The surface this antibody covers runs from a helix near the target's N-terminus, across a pair of strands with exposed hydrophobic side chains, to a loop rich in glycine and serine. The target is a head-tail joining protein from Iodobacter, and the binder is an Fv, a pair of variable domains. Every verdict on binding here comes from scoring the interface of a predicted structure, so neither structures nor outcomes were measured.

The target sequence: MSGMIETLYQAAQRAGLLKIAVWTSSSGASGGSAWVDFRAPDGEILNHFQLNTDYQIHCPLSAMPGISATDQLQIDGIDYRMQAVRAIRDGSELEIRLCKP

The starting Fv: VH: QVQLVQSGAEVKKPGSSVKVSCKASGGSIRDFIISWVRQAPGQGLEWMGWIISLNGSLNYAQKFQGRVIITADESSNTAYMELNSLKSEDTAVYYCAKSWSPDPDNFAVDGYVPLDIWGQGTMVTVSS VL: DIVLTQTPLSLPVSLGDQASISCRSSQSFVGSDGKDAIHWYLQKPGQSPKLLIYKASTRASGVPDRFSGSGSGTDFTLKISRVEAEDLGVYFCSQSTPGLTYTFGAGTKLELK

Residues are numbered sequentially along each chain, not by an antibody scheme. At the start, the long heavy-chain CDR-H3 loop reached from the target's helix to its strand at Ser33 to Trp35. CDR-H2 lay between target Gln13 and Ile20, and the light-chain CDR-L1 followed the target loop from Gly28 to Gly31. Each round altered the best design so far, called the template.

Round 1 combined heavy-chain L54Y with light-chain V30E/L100P. Leu54 had rested against target Gln13 and Gly16, Val30 had shared a backbone hydrogen bond with target Ala29, and Leu100 had grazed target Ser33. Predicted affinity fell sharply. The complex could not be modelled reliably, so there were no new contacts to read, and no single change could be blamed.

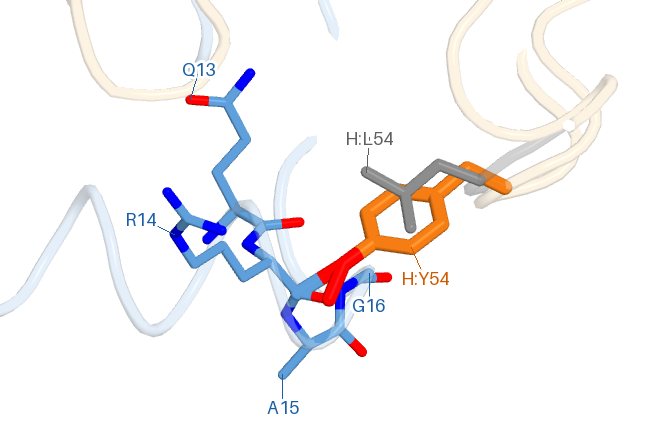
Heavy-chain L54Y beside target Gln13 to Gly16, with the old side chain in gray, the new one in orange and target residues in blue. Each close-up shows one of several predicted models, with close polar atoms joined by dashes; the discussion ignores those that don't recur across predictions.

Round 2 tried light-chain S32E, at a serine whose backbone paired with that of target Gly31. The change was predicted to diminish binding, and the antibody's placement became uncertain. A long, charged side chain may be hard to accommodate where two backbones run so close.

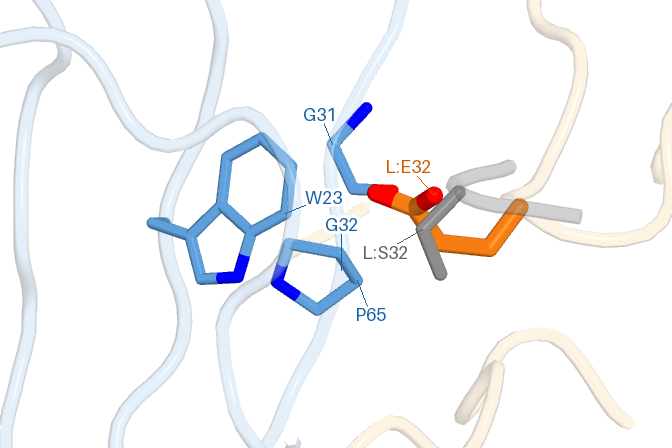
Light-chain S32E with target Trp23, Gly31, Gly32 and Pro65.

In round 3, heavy-chain S57Q lengthened a CDR-H2 residue that had only just reached target Lys19 and Asp76. Predicted affinity rose, and Gln57 entered the template. It lay against target Lys19 and Ile20 and hydrogen-bonded to Asp76 and the Ile20 backbone. Glutamine probably spanned a gap that serine could not, delivering an amide able to both donate and accept hydrogen bonds.

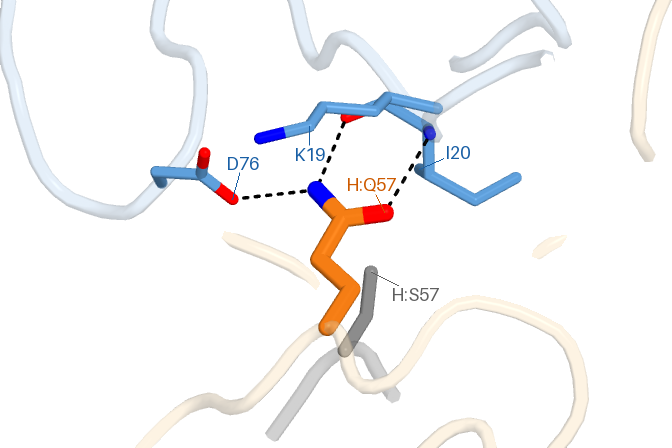
Heavy-chain S57Q with target Lys19, Ile20 and Asp76.

Round 4 made light-chain G31P, where the glycine had brushed the target's own Gly31. This was predicted to boost binding and was carried forward. Proline touched the target no more than glycine had, and a few contacts elsewhere were lost, so contacts do not explain the gain. Its ring restricts the backbone and may have steadied CDR-L1 in a suitable shape.

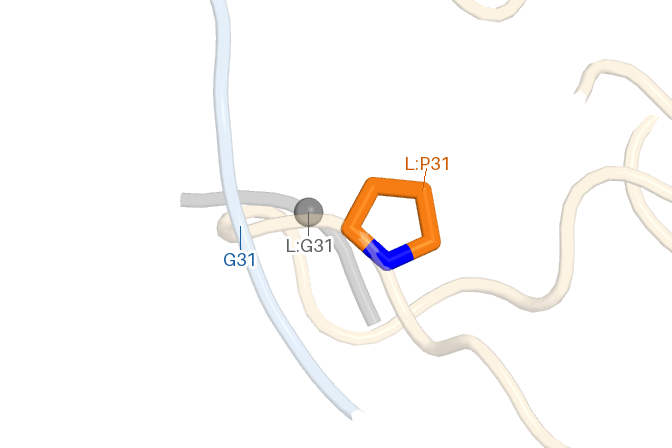
Light-chain G31P opposite target Gly31.

Round 5, light-chain F29Y, added a hydroxyl to a ring that sat against target Ser30. Predicted affinity fell. Tyrosine covered more of the target loop, from Gly28 to Ser30, but heavy-chain Val109 and Gly111 lost backbone hydrogen bonds to target Ser33, and light-chain Leu100 left target Val22. The extra loop contact seems to have come at the expense of the fit on the strands.

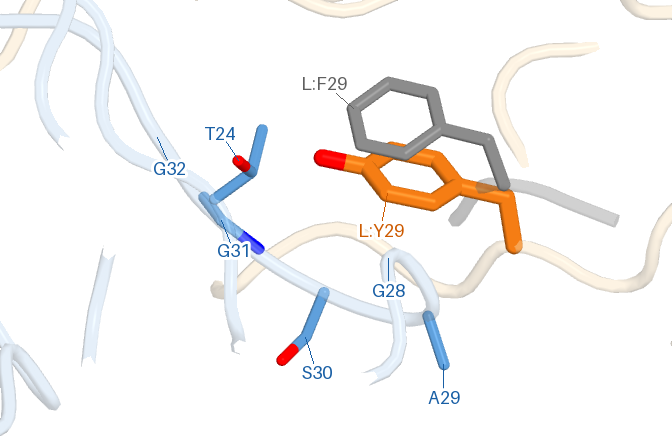
Light-chain F29Y with target Thr24 and Gly28 to Gly32.

Round 6 joined heavy-chain L54R to light-chain F29Y/S32T. In the template, Leu54 met target Gln13 and Gly16, Phe29 met target Ser30, and Ser32 paired with the target's Gly31 backbone. Together they were predicted to diminish binding. Arg54 hydrogen-bonded to the backbone of target Gln13 and lay against Arg14 and Gly16, while Tyr29 stayed on target Ser30. Thr32 traded its backbone bond for contact with target Pro65, and heavy-chain Gly111 and Tyr112 let go of target Ser33 and Gly32. Those losses may have outweighed the gains, though the changes' separate shares are unknown.

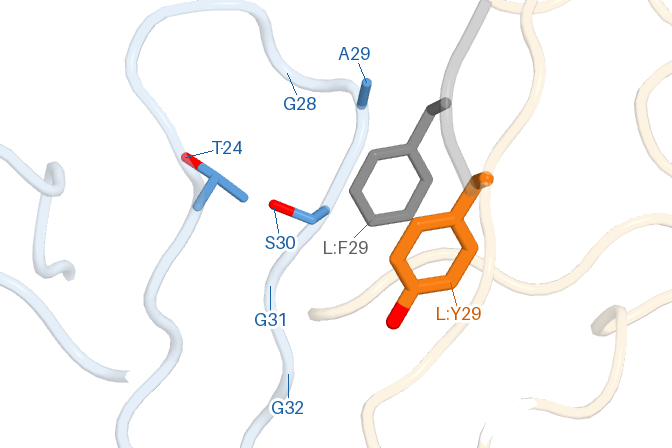
Light-chain F29Y, one of this round's changes, near target Gly28 to Gly32.

Light-chain L100V, in round 7, shortened a CDR-L3 side chain that now leaned on target Val22. A steep fall in predicted affinity followed. Valine still reached Val22, and the only loss was the hydrogen bond from heavy-chain Tyr112 to the backbone of target Gly32. Leucine's length may help support that junction of the chains, but the contacts hardly account for so large an effect.

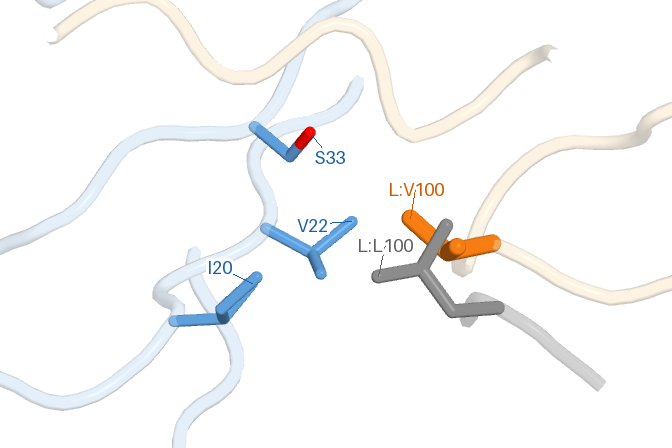
Light-chain L100V with target Ile20, Val22 and Ser33.

Round 8 brought heavy-chain S101L/A108P and light-chain S96T. Ala108 had touched target Ala63, while neither serine had any lasting contact with the target. Predicted affinity rose, and all three joined the template. Leu101 settled against target Trp35 and Pro108 against target Pro65; Thr96 stayed out of steady contact.

The neighbors shifted too. Heavy-chain Pro102 gained a backbone hydrogen bond to target Trp35, heavy-chain Pro104 reached target Gln13, and light-chain Leu100 reached target Ile20. Meanwhile heavy-chain Phe107 and Val109 lost their backbone pairing with target Trp35 and Ser33. Covering more hydrophobic surface is a plausible reason for the gain, but no one change can take the credit.

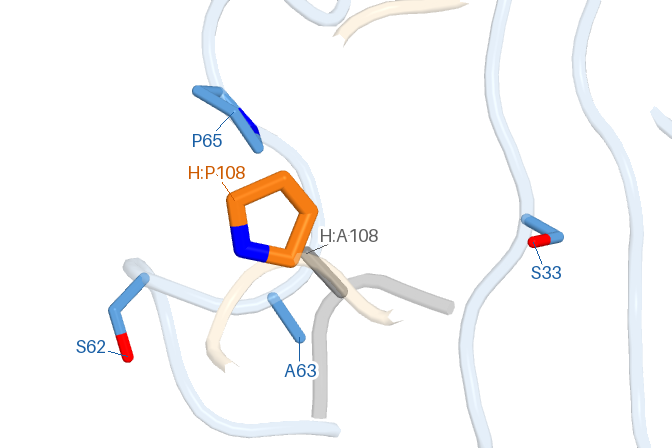
Heavy-chain A108P with target Ser33, Ser62, Ala63 and Pro65.

Round 9 tested light-chain P31S, replacing the proline that skimmed target Gly31. This was predicted to diminish binding. Serine made no consistent contact, and nothing else shifted. With both glycine and serine faring worse than proline, backbone stiffness looked like the useful property here.

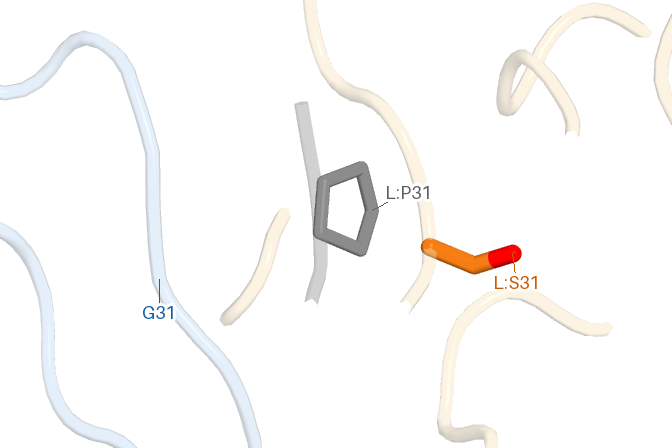
Light-chain P31S next to target Gly31.

In round 10, heavy-chain Y112H replaced a tyrosine that lay on target Gly32 and hydrogen-bonded to its backbone. Predicted affinity dropped. Histidine had no stable hold on the target, and the links from heavy-chain Gly111 to target Ser33 and light-chain Leu100 to target Val22 disappeared. Glycine leaves its backbone open to a flat ring, and histidine was probably too short to use that opening.

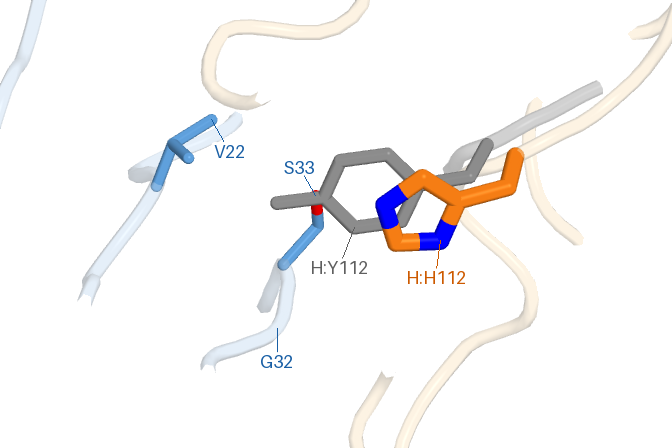
Heavy-chain Y112H with target Val22, Gly32 and Ser33.

Round 11 was heavy-chain N55D. The asparagine had touched target Gly16 and hydrogen-bonded to the backbone of target Leu18. The swap lowered predicted affinity. Aspartate kept the Gly16 contact but lost the bond, and heavy-chain Ile52 came away from target Trp35. Asparagine likely donated a hydrogen to a backbone carbonyl, which the similarly shaped but negatively charged aspartate cannot do.

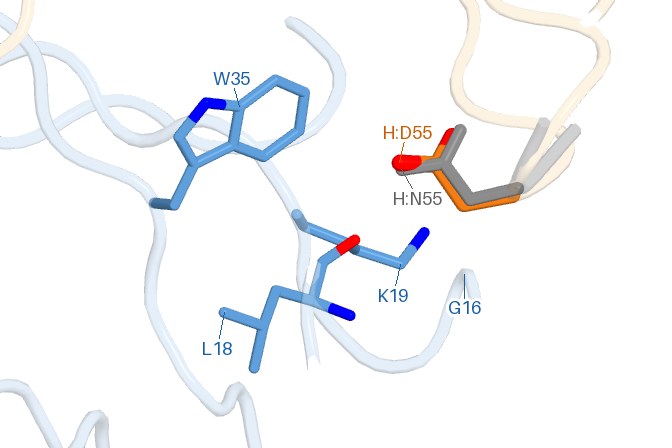
Heavy-chain N55D with target Gly16, Leu18, Lys19 and Trp35.

Round 12 introduced light-chain S28V, at a serine on the fringe of target Gly28 and Ala29. Predicted affinity held about level, so the template kept serine. Valine's contact was just as faint, suggesting little surface here for it to bury.

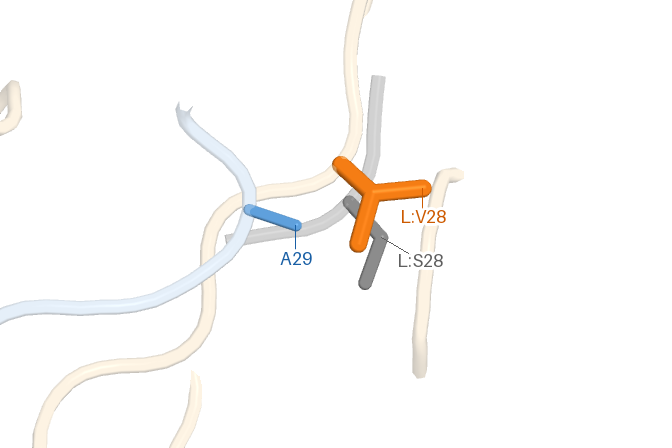
Light-chain S28V near target Ala29.

Round 13 put a larger side chain at the same lightly touching position, with light-chain S28I. Predicted binding was essentially unchanged, and serine stayed. Isoleucine also merely skirted target Gly28 and Ala29, as might be expected at the rim of an interface.

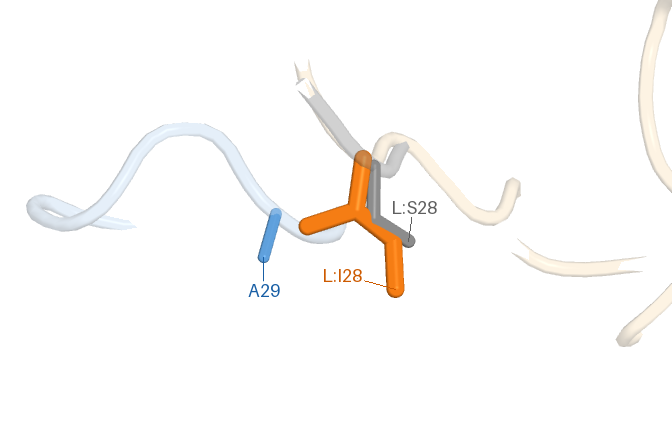
Light-chain S28I near target Ala29.

Round 14 altered CDR-H3 with heavy-chain P102Y/D105Y/V109P. Pro102 had contacted target Ile20 and Trp35, with a backbone hydrogen bond to the latter; Asp105 had formed a salt bridge with target Arg14; and Val109 had lain along target Ser33 to Trp35. The set was predicted to diminish binding. Tyr102 kept the packing but hydrogen-bonded to target Ser33 instead, Tyr105 found no regular partner, and Pro109 retained only Trp35. Nearby heavy-chain residues also lost target Gln13, Ser62 and Pro65. The missing charge pair and a reshaped loop could both have contributed.

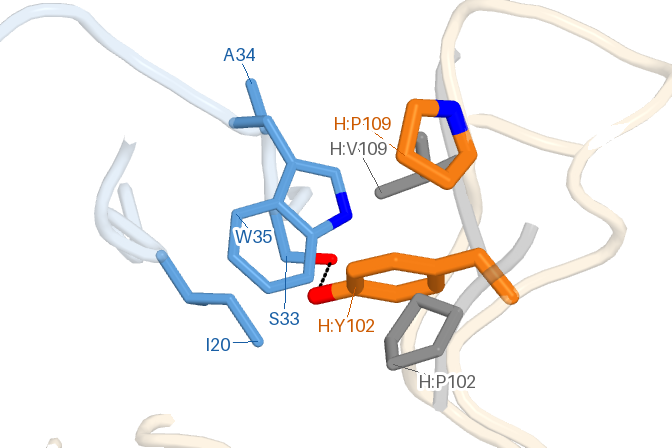
Heavy-chain P102Y/V109P with target Ile20 and Ser33 to Trp35.

Round 15 paired heavy-chain W50P/I52G with light-chain P31I. Trp50 had covered target Ile20, Ile52 had pressed on target Trp35, and Pro31 had lightly met target Gly31. Predicted affinity plunged, and no dependable model of the complex emerged. Removing two large hydrophobic side chains, putting proline into an antibody strand and loosening CDR-L1 are all possible causes.

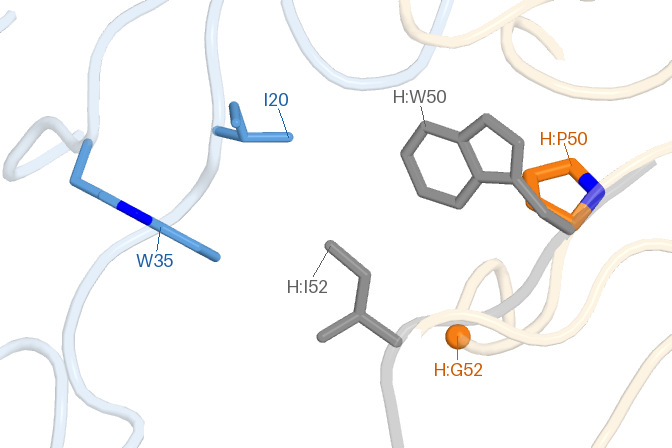
Heavy-chain W50P/I52G, laid onto the template's pose, with target Ile20 and Trp35.

In round 16, light-chain V30R replaced a valine that bonded backbone to backbone with target Ala29. Predicted affinity scarcely moved, and valine was retained. Arginine preserved that bond and added a backbone bond to target Gly31. Because this position worked through its main chain, the side chain may have mattered little.

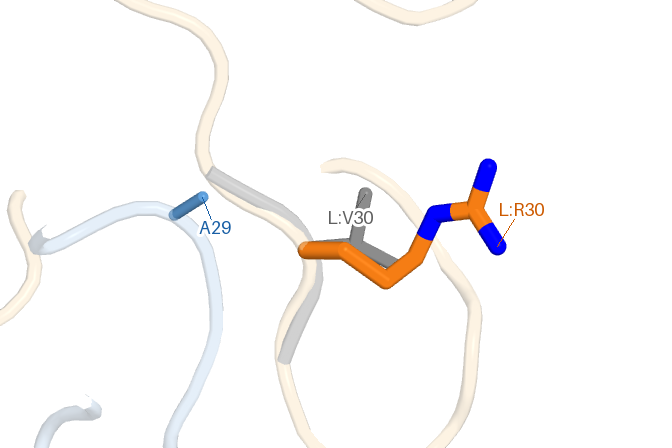
Light-chain V30R beside target Ala29.

Round 17 tried heavy-chain N55S, at the asparagine that met target Gly16 and bonded to the Leu18 backbone. Predicted affinity fell. Serine came only marginally within range of either residue. It can donate a hydrogen bond but is shorter, so together with N55D this suggests that the position needs both a donor and enough reach.

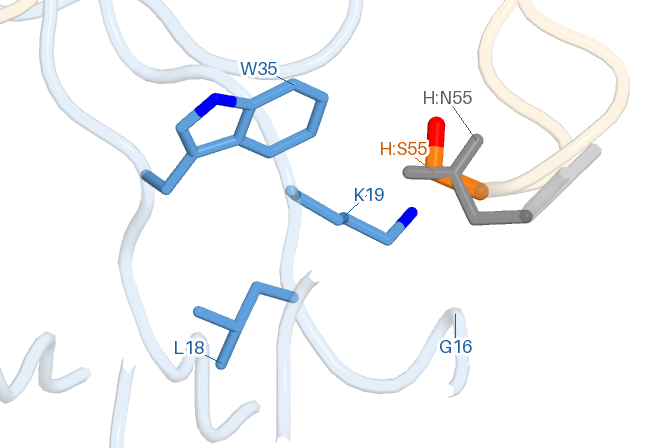
Heavy-chain N55S with target Gly16, Leu18, Lys19 and Trp35.

The best design overall was the template from round 8, carrying heavy-chain S57Q/S101L/A108P and light-chain G31P/S96T. Its predicted binding was far better than that of the starting Fv, and its interface was modelled with confidence.

Its sequence: VH: QVQLVQSGAEVKKPGSSVKVSCKASGGSIRDFIISWVRQAPGQGLEWMGWIISLNGQLNYAQKFQGRVIITADESSNTAYMELNSLKSEDTAVYYCAKSWLPDPDNFPVDGYVPLDIWGQGTMVTVSS VL: DIVLTQTPLSLPVSLGDQASISCRSSQSFVPSDGKDAIHWYLQKPGQSPKLLIYKASTRASGVPDRFSGSGSGTDFTLKISRVEAEDLGVYFCSQTTPGLTYTFGAGTKLELK

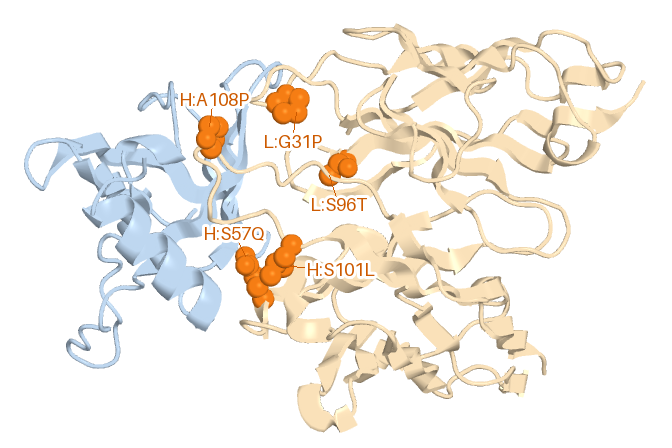
The whole final complex, with the target in pale blue, the binder in pale orange and side chains that differ from the start as orange spheres.

Against this target, the predictions favor a hydrophobic cover over target Ile20, Val22 and Trp35, supplied by heavy-chain Trp50, Ile52, Leu101, Pro102 and Val109 and by a full-length leucine at light-chain position 100. Heavy-chain Phe107 and Pro108 extend that cover toward the target's helices and Pro65. Around it, they favor polar side chains with the reach to meet their partners: heavy-chain Asn55 for the target's Leu18 backbone, Gln57 for its Ile20 backbone and Asp76, and Tyr112 for its Gly32 backbone. Heavy-chain Asp105 complements target Arg14, though it was never changed alone. Along the target's glycine-rich loop, the preference is for backbone pairing, with light-chain Phe29, a rigid Pro31 and a small Ser32, while light-chain positions 28 and 30 allow some variety.

The predictions argue against shortening light-chain Leu100 or heavy-chain Tyr112, removing the amide of heavy-chain Asn55, and placing tyrosine at light-chain position 29 or glutamate at 32. They also caution against judging a change by its own contacts, since a side chain that touched more of this target sometimes cost other residues their hydrogen bonds around target Gly32 and Ser33.